A binder at this site faces a mixed surface, where acidic side chains lie among nonpolar ones on helices, strands and loops. It has to cover the greasy parts without leaving polar groups stripped of water and unpaired. The target is a bacterial N-acetyl transferase, and the binder is a nanobody. Every structure and outcome here comes from computation, not measurement.

Target: MRDNDDGSGPERRGRRIGWPNKAYGTNERKRGNGMAYTYRPATEADVQALTDIYNAAVIEGGSSADTTPRTVEQRRAWLESHREPYAVFVTEADGDDGNREVVGFSALSVFYDRAGYDGVTDLAYYIAPGWRGRGVGTFTLSSLLDEARQRHMRKACGIIFADNAGSIALMRRFGFTQFGLMPAAATDSTGTMRDMSYWYLDL

Starting nanobody: QVQLVESGGGLVQAGGSLRLSCAASGFTFDPEYMYWYRQAPGKEREWVAAILVDKDRTEYADSVKGRFTISRDNAKNTVYLQMNSLKPEDTAVYYCYVMGLRTYWGQGTQVTVSA

Backbone model:
């Protein structure tokens, strides 16, 4: 039995809410007694959660080239800047008490603002620190790539600090190819100058 | 039942000190990342300090570095913020924030620093 059952692994996607033509924003959910993740478009109501998760990553260092925490207004503007075919999503988990928790966010962003690059997207994904090692990253990236394909994008790119081992492991797991390395490319909030690696996947 | 309760706020003269506490109940030292935030009247909530337990690190906003110290007592499920050399611009409601399997905000404690 391989339906959209709950569990730690990916399952066949069940449609919950969608646009008239396709089921955008709703993704596979593991069913049963284990943890379940769902994937949906972000809304204005999510801006606080987006900000909190992103700022946890900024404060920790090693995953973002922003050097200071962002304001809610800056993240609202960032959310609003994503227009079709680009978009922002949240990953949710069911809590033991029945409450749902936003445990991550992800995005399809403009790669480079030139029309010849239409269909190339820059990926972002951030997972709440307490949810690491629980399959959220794999579920999130799988769901994000499905959204990119449904939107008819040609390539997905990851721009990742070269010492971000967790994110690099995800790139390799999903079959991304490294196409660049920029030594001493950017600093993070800790002041550490880091190399930047560049990855792509044909969609 | 899960709760975060801040205490230790109050009125203090500039140059004085306060120690804030944030007591967790309904879960034990599972939180890996604990933070203090503050919100002054008419301003957005801003980050103050963090303790990154799994990395054995503390981090501070530039405006408080050298004056504030975050610490944790795992046996008491409590996070502290020692605030020294207080300034009127430190006046705010201070919030405890925890990112574990669940995200929790405390209700806040008022700190008022008079000139």

Numbering is sequential along each chain, not by an antibody scheme. All mutations are in the binder, and each trial is compared with the baseline, the best design so far.

## Trial 1

Problem: Is the variant with p.Gly100Lys and p.Leu101Asn predicted to outbind the baseline?

Solution: No, it underperforms badly. In the baseline's CDR3, Gly100 grazes target Gly130 and Trp131, while Leu101 lies against target Trp131 and Arg134 and hydrogen-bonds to Trp131 through its backbone. The variant has no reliable pose. Crowding by lysine or loss of leucine's nonpolar surface could be responsible.

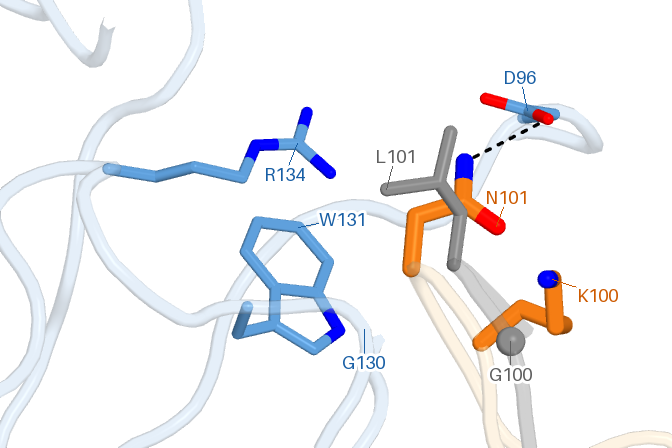
Mutations p.Gly100Lys and p.Leu101Asn near target Gly130, Trp131 and Arg134, with old side chains gray, new ones orange and target residues blue. Each close-up shows one of several predicted models, with close polar atoms joined by dashes; some don't hold up in repeat predictions, and the text doesn't count them.

## Trial 2

Problem: Do p.Tyr33Ile and p.Arg57Gly raise predicted binding?

Solution: They lower it sharply. Tyr33 in CDR1 hydrogen-bonds to target Glu60 and Arg132 and rests on Glu60 and Pro129. Arg57 in CDR2 hydrogen-bonds to the backbone of target Glu60. Neither new side chain can make such bonds, which may explain the uncertain docking.

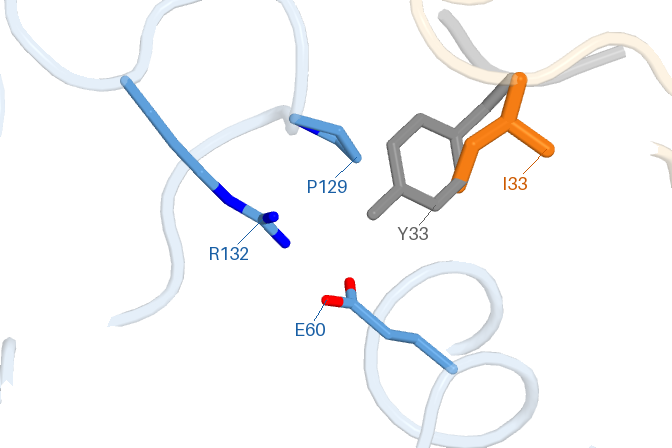
Mutation p.Tyr33Ile, overlaid on the baseline pose, with target Glu60, Pro129 and Arg132.

## Trial 3

Problem: Does p.Arg57Tyr favour or disfavour binding in the model?

Solution: It strongly disfavours it, and no dependable pose emerges. Tyrosine can donate a hydrogen bond, but probably lacks the reach or geometry that lets arginine meet the backbone of target Glu60.

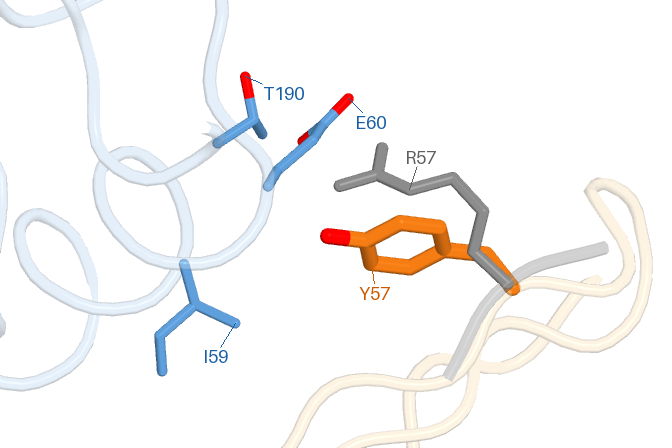
Mutation p.Arg57Tyr, overlaid on the baseline pose, with target Ile59, Glu60 and Thr190.

## Trial 4

Problem: How would p.Tyr33Glu change predicted engagement with the target?

Solution: It weakens engagement greatly, leaving the binder's placement unresolved. The ring that covers target Pro129 is gone, and the new negative charge would sit near target Glu60, where repulsion is likely.

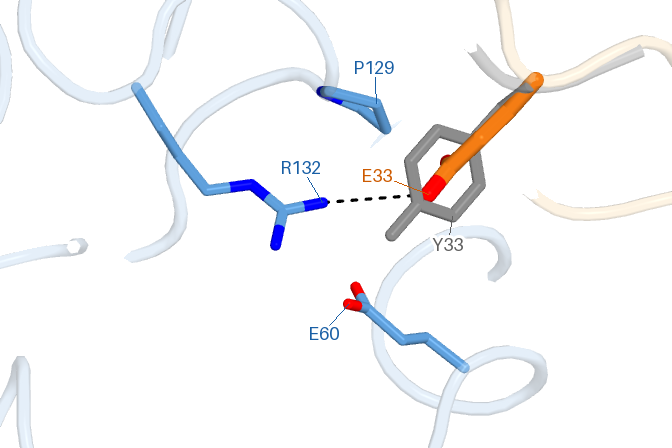
Mutation p.Tyr33Glu with target Glu60, Pro129 and Arg132.

## Trial 5

Problem: Is the variant with p.Tyr33Phe and p.Thr103Phe expected to outbind the baseline?

Solution: Yes, it outperforms, and becomes the baseline. Phe33 gives up tyrosine's hydrogen bonds and rests on target Pro129 and Gly130. In CDR3, Phe103 loses threonine's side-chain bond to target Glu101, keeps the backbone one, and nestles against target Glu101, Ala128 and Trp131. Binder Tyr97 also gains a hydrogen bond to target Asp52. Added nonpolar burial plausibly outweighs the lost bonds, though neither mutation can be credited alone.

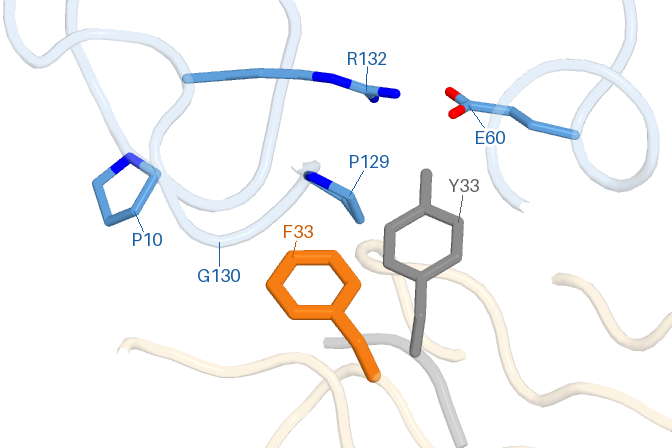
Mutation p.Tyr33Phe with target Glu60, Pro129, Gly130 and Arg132.

## Trial 6

Problem: Do p.Gly100Ser and p.Leu101Phe raise modelled binding?

Solution: No, it falls steeply, and the pose becomes unreliable. Phenylalanine stays nonpolar but may not fit leucine's place beside target Trp131 and Arg134. Serine may also restrict a loop shape that glycine allows.

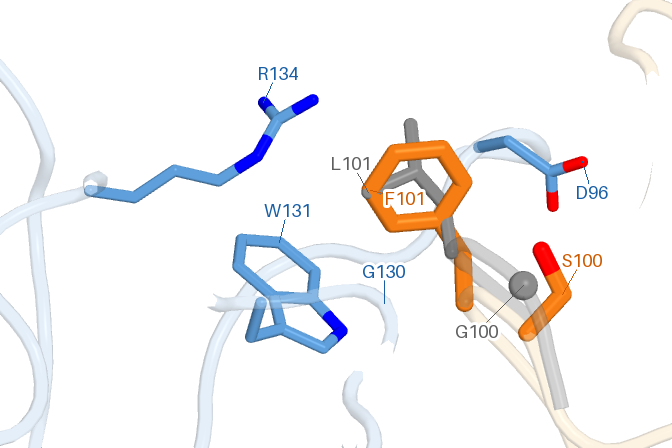
Mutations p.Gly100Ser and p.Leu101Phe with target Gly130, Trp131 and Arg134.

## Trial 7

Problem: Are p.Arg57Ser and p.Tyr104Glu predicted to favour or disfavour binding?

Solution: They heavily disfavour it, giving no credible pose. Serine is probably too short to replace arginine's bond to the target Glu60 backbone. Tyr104 in CDR3 only brushes target Asp96, but glutamate there could repel it.

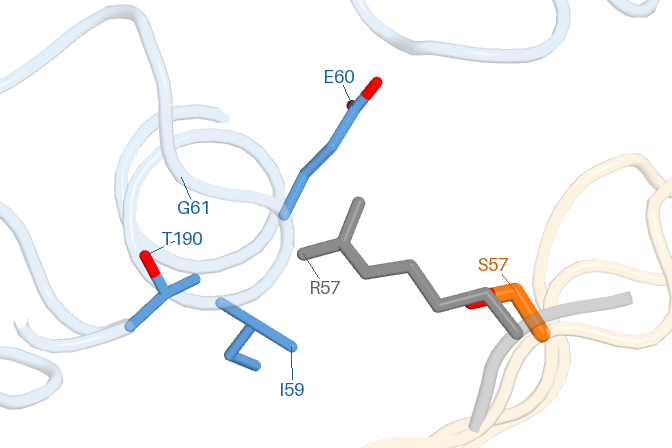
Mutation p.Arg57Ser, overlaid on the baseline pose, with target Ile59, Glu60 and Gly61.

## Trial 8

Problem: How would p.Phe33Leu and p.Tyr97Asp change computed engagement?

Solution: They weaken it severely, and the docking is uncertain. Leucine removes the flat ring from target Pro129 and Gly130. In CDR3, aspartate replaces a tyrosine that touches and hydrogen-bonds to target Asp52, potentially setting two acids face to face.

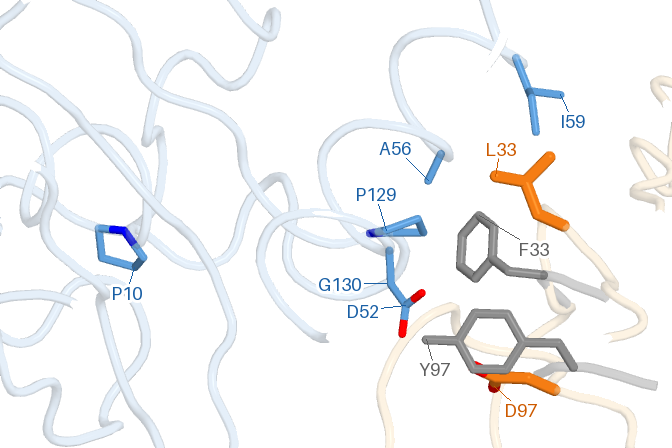
Mutations p.Phe33Leu and p.Tyr97Asp with target Asp52, Pro129 and Gly130.

## Trial 9

Problem: Is the p.Arg57Lys variant predicted to outbind the baseline?

Solution: No, it falls far short, with no trustworthy pose. Lysine keeps the positive charge, so charge alone seems insufficient. The backbone of target Glu60 may need arginine's longer reach and planar guanidinium group.

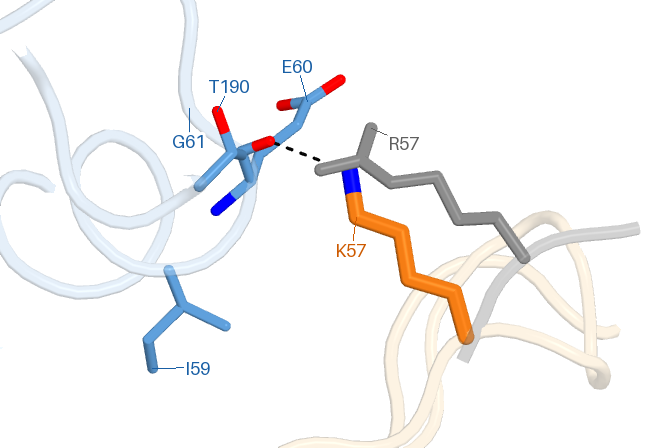
Mutation p.Arg57Lys with target Ile59, Glu60 and Gly61.

## Trial 10

Problem: Does p.Leu101Trp raise expected binding?

Solution: It lowers it drastically, and the complex has no clear arrangement. This mutation isolates position 101, suggesting that the spot against target Trp131 and Arg134 suits leucine's compact, branched shape better than a large ring.

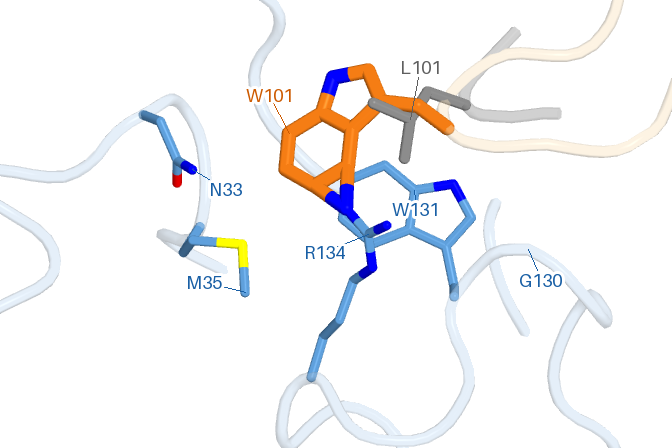
Mutation p.Leu101Trp with target Gly130, Trp131 and Arg134.

## Trial 11

Problem: Do p.Phe33Trp and p.Val53Leu favour or disfavour modelled binding?

Solution: They disfavour it by a wide margin, without a convincing pose. Tryptophan may be too bulky for phenylalanine's place on target Pro129 and Gly130. Val53 in CDR2 has no consistent target contact, so any effect there may come through loop shape.

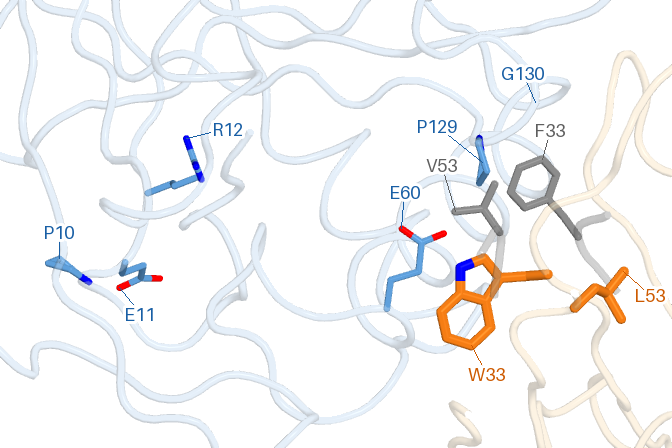
Mutations p.Phe33Trp and p.Val53Leu with target Glu60, Pro129 and Gly130.

## Trial 12

Problem: How would p.Val53Ala and p.Phe103Ile change predicted engagement?

Solution: They weaken it greatly, and placement is again uncertain. Isoleucine may not cover target Glu101, Ala128 and Trp131 as the phenyl ring does, though an indirect effect of alanine on CDR2 remains possible.

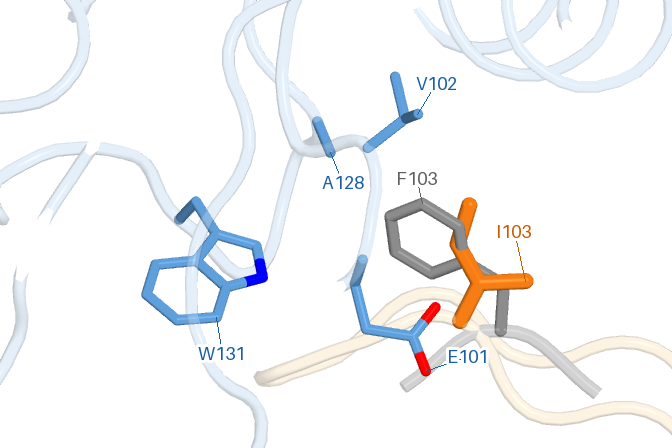
Mutation p.Phe103Ile with target Glu101, Ala128 and Trp131.

## Trial 13

Problem: Is the p.Tyr35Phe variant expected to outbind the baseline?

Solution: Yes, it outperforms, and is carried forward. Tyr35 in CDR1 touches target Ile59, whereas Phe35 reaches both Ile59 and Ala56. Removing a hydroxyl that makes no bond to the target probably suits this nonpolar helix face. Other contacts shift too: binder Glu32 settles on target Pro129 and Gly130, Phe33 exchanges target Gly130 for Ala56, and Phe103 loses its backbone bond to target Glu101.

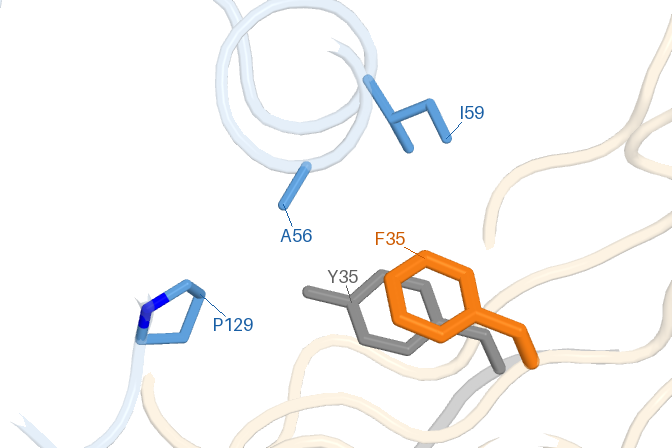
Mutation p.Tyr35Phe with target Ala56, Ile59 and Pro129.

## Trial 14

Problem: Do p.Glu32Asp and p.Leu52Ile raise predicted binding?

Solution: They do, and both join the baseline. Asp32 in CDR1 lies on target Pro129 and Gly130, and Ile52 in CDR2 lies on target Glu60, just as their predecessors do. The unchanged contacts do not explain the gain or show which mutation supplies it.

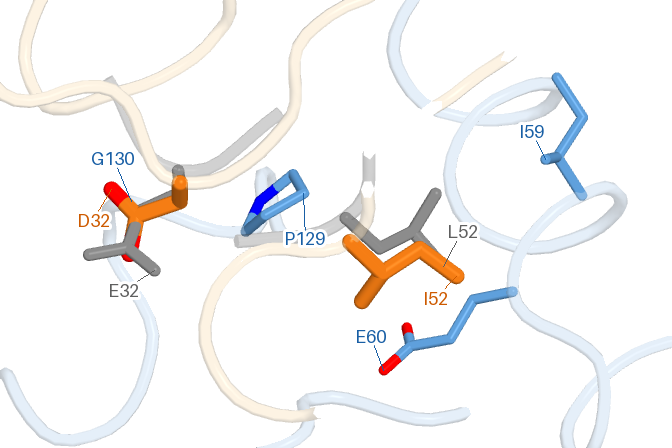
Mutations p.Glu32Asp and p.Leu52Ile with target Glu60, Pro129 and Gly130.

## Trial 15

Problem: Do p.Phe33Leu and p.Arg57Tyr favour or disfavour computed binding?

Solution: They strongly disfavour it, and no firm pose remains. The pair removes the ring spanning target Ala56, Glu60 and Pro129, and the arginine bonded to the Glu60 backbone. Since p.Arg57Tyr is damaging alone in trial 3, leucine's share is unknown.

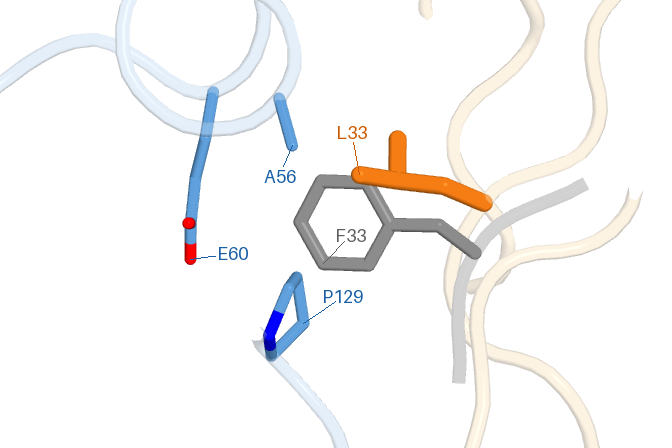
Mutation p.Phe33Leu with target Ala56, Glu60 and Pro129.

## Trial 16

Problem: How would p.Gly100Asn and p.Phe103Trp change modelled engagement?

Solution: They weaken it substantially. Asn100 grazes target Asp96 and Gly130. Trp103 makes a backbone bond to target Glu101, but lies against target Asp52 and Pro129 instead of phenylalanine's Glu101, Ala128 and Trp131. Binder Met99 loses target Ile53, and binder Arg102 loses a salt bridge to target Asp96. The added bulk from either mutation may be displacing CDR3.

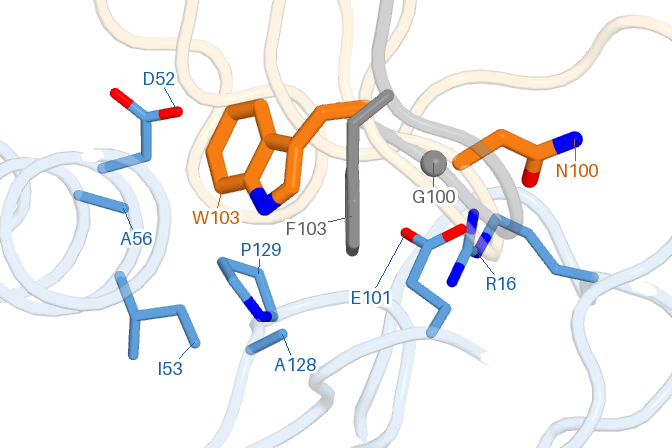
Mutations p.Gly100Asn and p.Phe103Trp with target Asp52, Glu101, Ala128 and Pro129.

## Trial 17

Problem: Is the p.Asp32Tyr variant predicted to outbind the baseline?

Solution: No, it does far worse. Tyr32 still touches target Pro129 and Gly130, and binder Arg57 gains a bond to the target Ile59 backbone, but binder Phe35 loses target Ala56. The ring may nudge CDR1 out of place, though these small shifts hardly explain so large a drop.

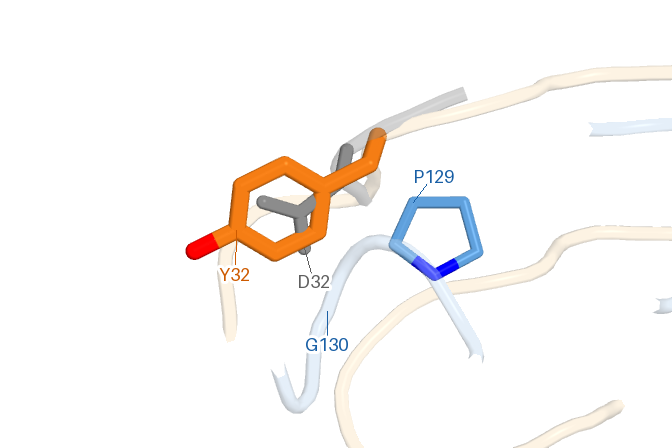
Mutation p.Asp32Tyr with target Pro129 and Gly130.

## What this target wants

The best design is the one from trial 14, carrying p.Glu32Asp, p.Tyr33Phe, p.Tyr35Phe, p.Leu52Ile and p.Thr103Phe. It has a confidently modelled interface and is predicted to bind far better than the starting nanobody.

Final nanobody: QVQLVESGGGLVQAGGSLRLSCAASGFTFDPDFMFWYRQAPGKEREWVAAIIVDKDRTEYADSVKGRFTISRDNAKNTVYLQMNSLKPEDTAVYYCYVMGLRFYWGQGTQVTVSA

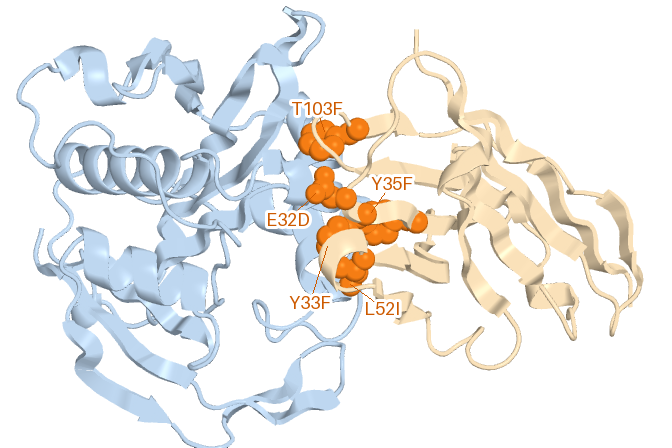
The final complex, with the target pale blue, the binder pale orange and side chains that differ from the start as orange spheres.

The predictions favour phenylalanine at binder positions 33, 35 and 103, covering the target's Ala56, Ile59, Pro129, Ala128 and Trp131, although only position 35's gain is isolated. They also favour a small acid at 32 together with isoleucine at 52.

Around target Glu60, they favour keeping binder Arg57 for its bond to the backbone. In CDR3, they favour retaining Gly100 and Leu101 beside target Trp131, and Tyr97 against target Asp52, though positions 97 and 100 change only in pairs. Binder Trp47 and Met99 add nonpolar contact, and Lys55 and Arg102 form salt bridges to target Glu60 and Asp96, but these four go untested.

The predictions argue against replacing Arg57, even with lysine, against an acid at 33, and against tyrosine at 32 or tryptophan at 101. Variants with tryptophan or aliphatic side chains at 33 or 103 also fare poorly, always alongside another mutation. Overall, the modelled site prefers closely sized nonpolar side chains, with polar groups kept where they have a well-placed partner.